Biochemist: The target is the cupin type-1 domain of Arabidopsis thaliana germin-like protein subfamily 3 member 3: TGLGTAGNTSNIIKAAVTPAFAPAYAGINGLGVSLARLDLAGGGVIPLHTHPGASEVLVVIQGTICAGFISSANKVYLKTLNRGDSMVFPQGLLHFQLNSGKGPALAFVAFGSSSPGLQILPFALFANDLPSELVEATTFLSDAEVK

The starting design is a 94-residue minibinder: SRELLKRLSREFKRKVEEYKREFTPENAEEIARKVFNDAQEIGRRAKEEGLSDDDKEYLLFFMLAEMLEASPAMMRFLQENQEEFSDFVRELLN

Computed backbone of the complex, before any changes:
């Protein structure tokens, strides 16, 4: 592709986000935005996450991606996206991308800042030193365990 | 095909730099529309002049980045005009 080599999707989430700047794309270096290609194998997923520093636009190049975000009013915006379709994820909101098809999916993503940041919800809750009783006390997980 | 890509990319970048010099908060939405119209024209020329499939993908990605630089209203413009943007992408890549 024009974005170089496809990312390695042989991992637990079956997805790869490959930054597309500087060495491979000299004309893009120094822009106030960040760019990446998104590769998802069948069933691949970018889990719920947020970009604290930027809004994001996704454009599907190949395959089918189910994507969505959750607004600050807890409203769900969900779309099934095919080649040529796009979706904007507002800055700071929880969102995800899932390959809902059987074959590989490819998308471009662009961020409105060179430093979008990243916080992946499952990692933020469980892949750190936060004591599990604090996770339970500050999420609905403790309610689920009681019920 | 690579030299054509460089020429079209530089031309689009020059247009964006002109819009950045013209920018005011009051014309942000107007600039978003103008720069998108210019991207459509560059895309049309890319097809007419025989840009390779790989270079069309690079050009799309490059122009998307440049459009986002041109105006803070560009992200909203894309959201509000998703079908028009989708038509542009399909036309360029096919």

Where do they meet?

Structural biologist: Binder helices 3, 4 and 5 cover a largely hydrophobic strand surface, including target L35, V57, V59, V88 and F108, and make polar contacts around its rim. All structures here are modelled, so every effect on binding is a prediction, not a measurement.

Biochemist: Would the first round, E69T, M75Q and F85G, compromise the binder's hold?

Structural biologist: Yes, it is predicted to. In helix 3, T69 loses the hydrogen bonds to the target's G32 and V33 backbone. In helix 4, Q75 trades packing against target V57 and V88 for a hydrogen bond to S55, and G85 in helix 5 leaves target V59. The binder shifts, and any of these losses could be responsible.

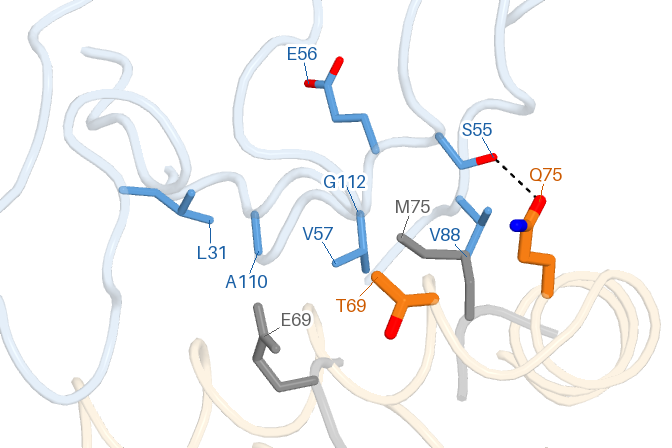
M75Q and E69T near target S55, V57 and G112, with old side chains gray, new ones orange and target residues blue. Here and below, any dashes link polar atoms that lie close in one sampled model; the description keeps to bonds found in a majority of the models.

Biochemist: What happens to binding with E69D and S86N?

Structural biologist: Predicted binding is roughly unchanged. The shorter D69 keeps the backbone bond to target G32 but loses the one to V33. Binder N86, in helix 5, hydrogen-bonds to target S86 instead of G84. Neither is kept.

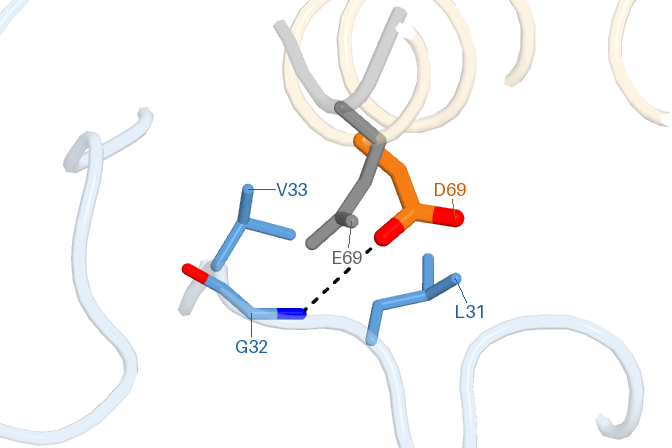
E69D beside target L31, G32 and V33.

Biochemist: Is S86N alone worth pursuing?

Structural biologist: Not here; predicted binding stays level. The amide bonds to both backbone and side chain of target S86, perhaps just repaying the lost bond to G84.

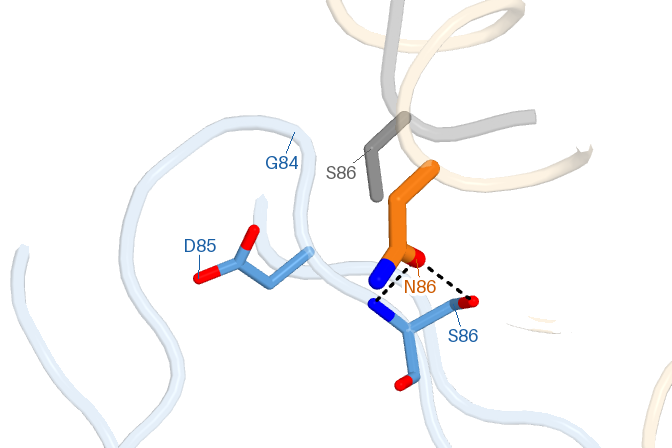
Binder S86N beside target G84, D85 and S86.

Biochemist: Would Q79W loosen the hold?

Structural biologist: Unlikely; the modelled hold stays about the same. This helix 4 position touches target V88, and tryptophan also reaches F69 and P90. Packing lost by binder M75 and F85 may cancel that gain.

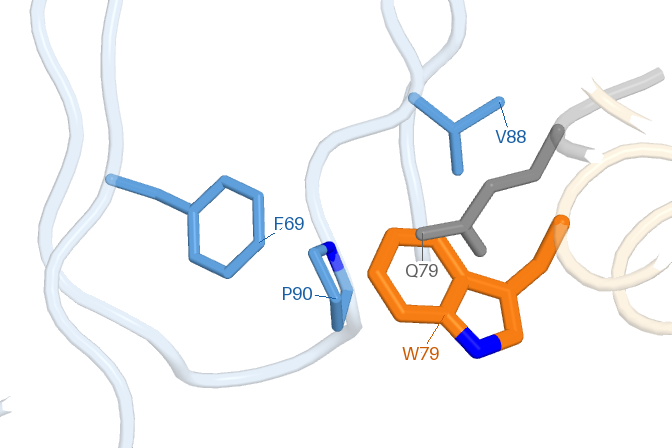
Q79W with target F69, V88 and P90.

Biochemist: What if we go with F61W, A65W and V89Y?

Structural biologist: Predicted binding gets far weaker. Originally, helix 3 sets F61 against target L3, L35 and F108 and A65 near V33, while V89 in helix 5 meets target V59. Three larger aromatics may overcrowd the interface, but the variant cannot be placed reliably enough to tell.

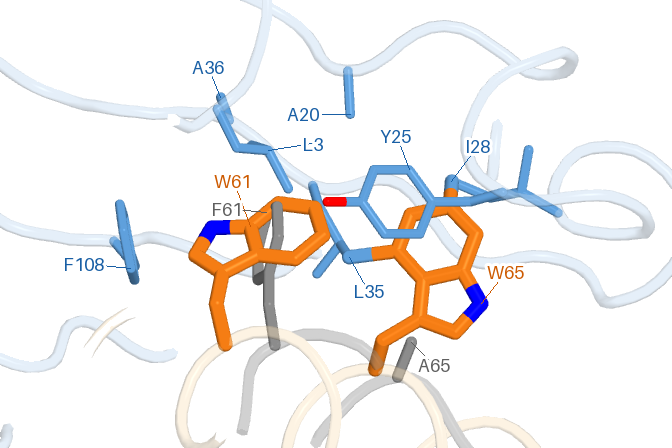
F61W and A65W with target L3, Y25, L35 and F108.

Biochemist: Is K6E with E69D worth pursuing?

Structural biologist: Yes, it is predicted to bind better and becomes the best design so far. The contacts explain little: position 6 in helix 1 has no steady partner before or after, and D69 only grazes target L31 to V33, though binder F61 gains target Y25. E69D brought no gain earlier, which hints at the charge reversal, but K6E is never tested alone.

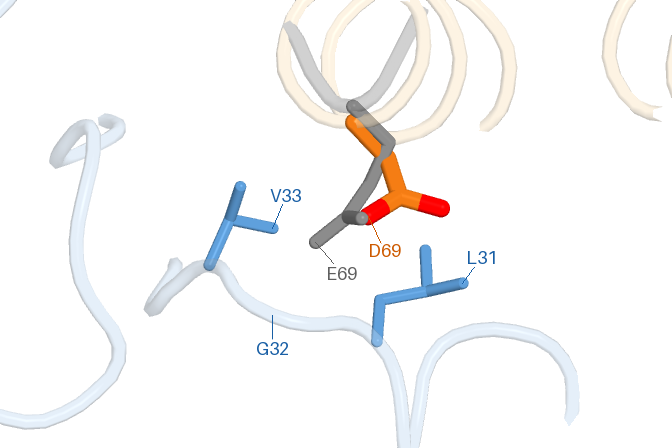
E69D near the target loop of L31, G32 and V33.

Biochemist: Would A65N and Q82K compromise that hold?

Structural biologist: Yes, severely in the prediction, leaving no dependable binding position. Binder A65 had rested against target L35, and Q82 in helix 5 had hydrogen-bonded to target K79. A polar amide beside leucine, or lysine facing lysine, could each be costly.

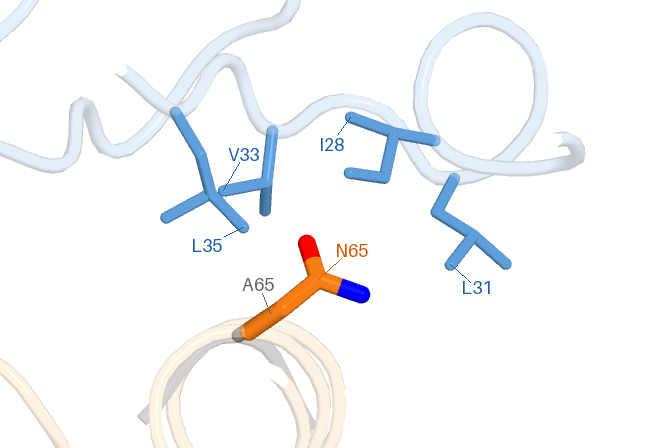
A65N among target I28, L31, V33 and L35.

Biochemist: What happens with D54E, M75F and Q82K?

Structural biologist: Computed binding gets far weaker, again without a reliable placement. D54 in helix 3 had held target T1 and G2, and M75 had fitted against target V57 and V88, where a rigid ring may clash. Q82K is shared with the previous round, making it suspect without proving it harmful.

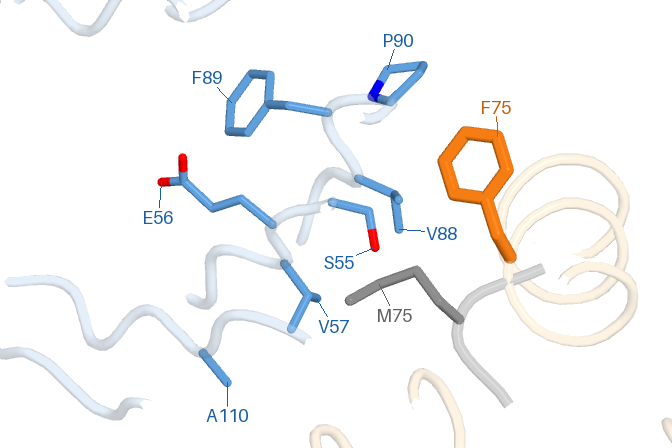
M75F with target S55, E56, V57 and V88.

Biochemist: Is M75S worth pursuing by itself?

Structural biologist: No, it is predicted to bind worse. Serine hydrogen-bonds to target S55 but gives up methionine's packing on E56, V57 and V88. As with glutamine, a polar group seems a poor match for this patch.

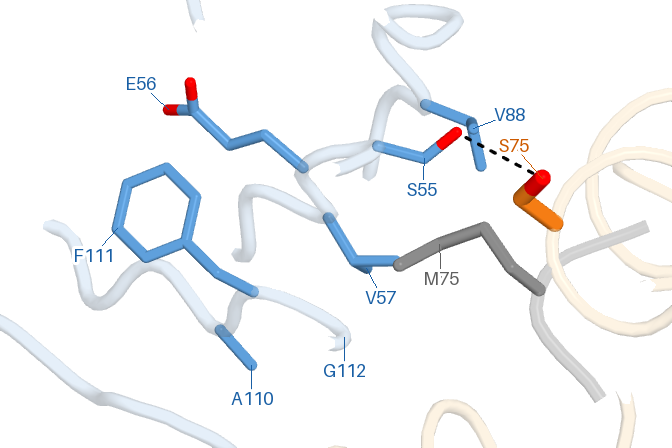
M75S near target S55, V57 and V88.

Biochemist: Would E57V and N94Y weaken the hold?

Structural biologist: Unlikely; it is expected to stay the same. In helix 3, V57 exchanges a backbone bond to target G2 for packing on L3. The binder's terminal Y94 lies against target R83 instead of hydrogen-bonding to it, and bonds to the I61 backbone. These trades may balance, and neither is kept.

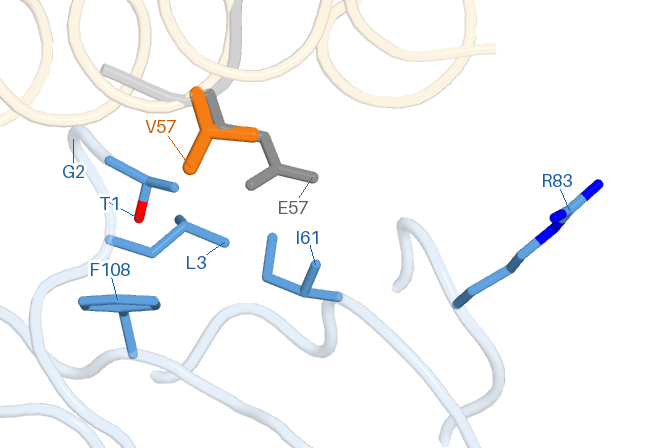
E57V with target G2, L3 and I61.

Biochemist: What happens to binding with S9Q, K13L and F61A?

Structural biologist: It improves in the prediction, and all three enter the best design so far. Phenylalanine had touched a broad target patch including L3, Y25, L35 and F108; alanine meets only F21 and F108. Q9 and L13 in helix 1 have no steady partners. A small residue may let helix 3 settle better, but no replacement is isolated.

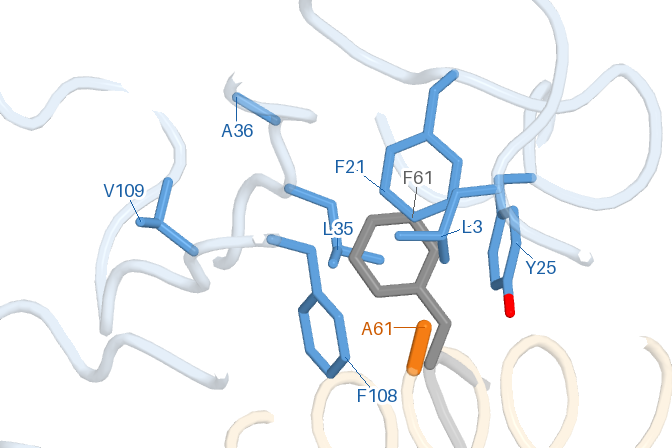
F61A among target L3, F21, Y25, L35 and F108.

Biochemist: Is the D53E, E57D and A61L variant worth pursuing?

Structural biologist: No, its predicted binding is far worse. Along helix 3, E53 gains a salt bridge to target R83, while the shorter D57 loses its own, plus hydrogen bonds to target T1 and G2. L61 reaches target L3, Y25 and L35, yet binder L60 and L64 leave target F108. Lost reach or added bulk could be responsible.

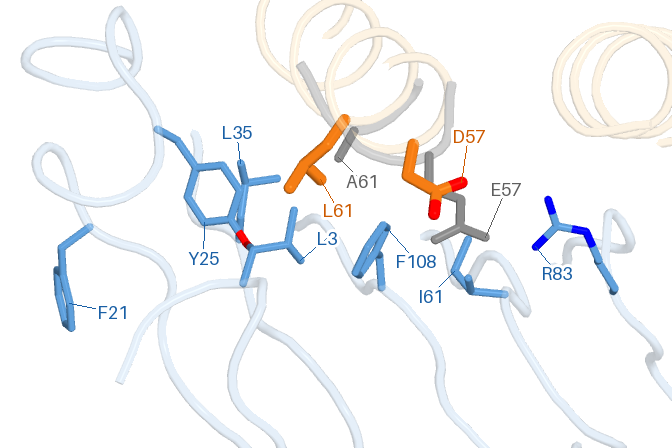
A61L and E57D with target L3, L35, R83 and F108.

Biochemist: Would A65G compromise the hold?

Structural biologist: Probably not; the computed hold is about the same. Removing the methyl group leaves only a glancing contact with target L35, suggesting that this packing contributes little. Alanine stays.

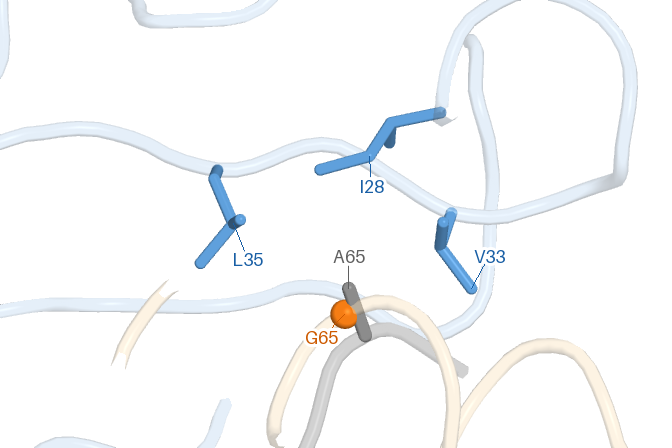
A65G near target I28, V33 and L35.

Biochemist: What if we go with F85L and S86N?

Structural biologist: Predicted binding improves slightly, so both carry forward. L85 keeps contact with target S86 but leaves V59, and N86 adds a bond to the target's S86 backbone. Binder Q82 loses its bond to target K79. S86N was neutral in the starting design, so the gain may depend on leucine or the altered surroundings.

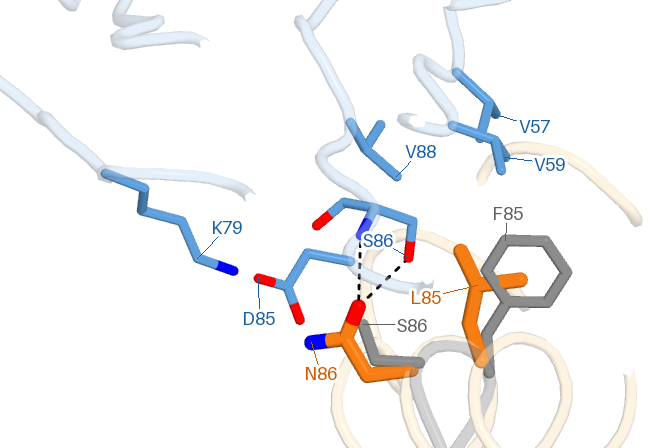
Binder F85L and S86N with target V59, K79 and S86.

Biochemist: Is M75P worth pursuing?

Structural biologist: Yes, it is predicted to bind slightly better and joins the best design so far. Proline keeps target S55 but loses E56 and V57. The binder shifts, bringing its A61 onto target L35 and its A65 onto target V33. Unlike serine, proline is nonpolar and constrains the backbone, which may favor this new seating.

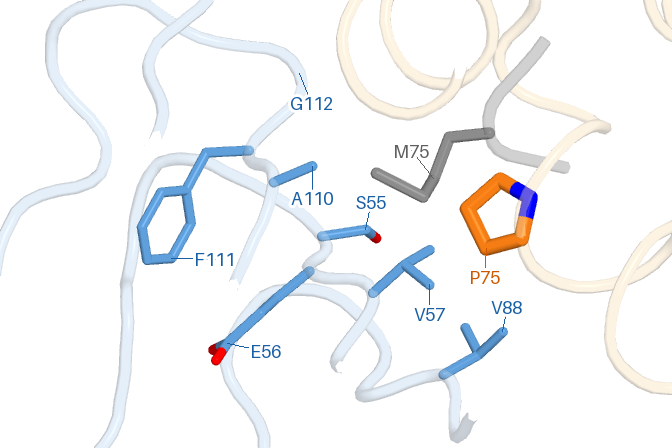
M75P beside target S55, E56 and V57.

Biochemist: Would Q9I loosen the hold?

Structural biologist: Unlikely; the predicted hold barely changes. Q9 now lies against target Y25, and isoleucine meets target I28 instead, apparently an even exchange. Glutamine stays.

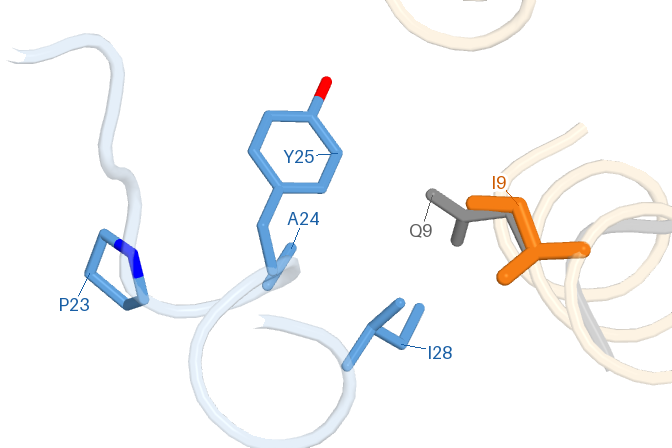
Q9I near target Y25 and I28.

Biochemist: What happens with E66I, Q79I and N94E?

Structural biologist: Very little, by the prediction, so none is kept. In helix 3, I66 adds target L31 to the existing V33 contact. I79 meets target V88 as glutamine did, and E94 loses a faint contact with target R83. Extra hydrophobic surface brings no evident benefit in this combination.

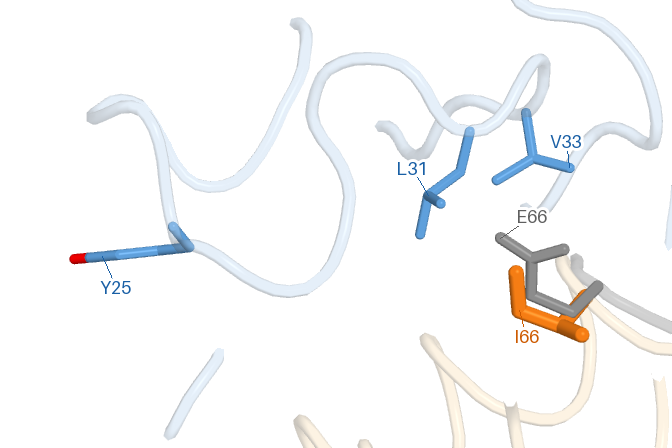
E66I with target Y25, L31 and V33.

Biochemist: Which design is best overall?

Structural biologist: The one carrying K6E, S9Q, K13L, F61A, E69D, M75P, F85L and S86N. It is predicted to bind far better than the start, with a confidently modelled interface.

Its sequence is: SRELLERLQREFLRKVEEYKREFTPENAEEIARKVFNDAQEIGRRAKEEGLSDDDKEYLLAFMLAEMLDASPAMPRFLQENQEELNDFVRELLN

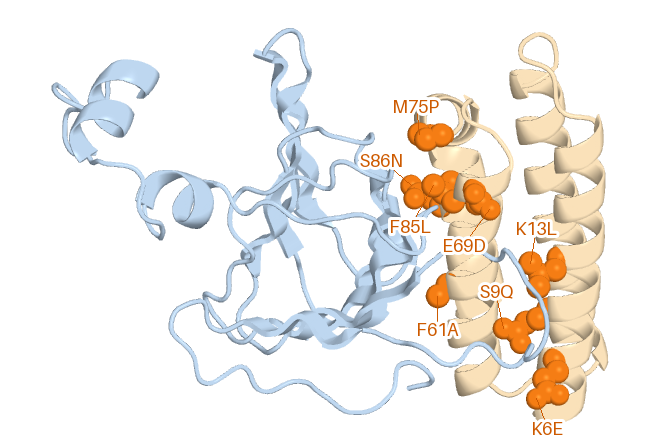
The final complex, with the target pale blue, the binder pale orange and side chains that differ from the start as orange spheres.

Biochemist: So what does this target want from a binder?

Structural biologist: The predictions favor a compact, nonpolar center. Binder L60, A61 and L64 cover target F108, A61 and A65 meet target L35 and V33, and L68 lies on target V57. Binder L78, V89 and L93 extend the packing to target V88, V59 and I61. At binder position 75, proline or methionine is preferred to a polar side chain.

Around that center, they favor polar groups that reach their partners: binder D54 and E57 at target T1 and G2, binder Q82 and N86 at target K79 and S86, and binder R90 at target D85.

They discourage crowding binder positions 61 and 65, shortening E57, and placing lysine opposite target K79, although each of those warnings comes from combined replacements. Throughout, a larger contact area alone is no guarantee of better predicted binding.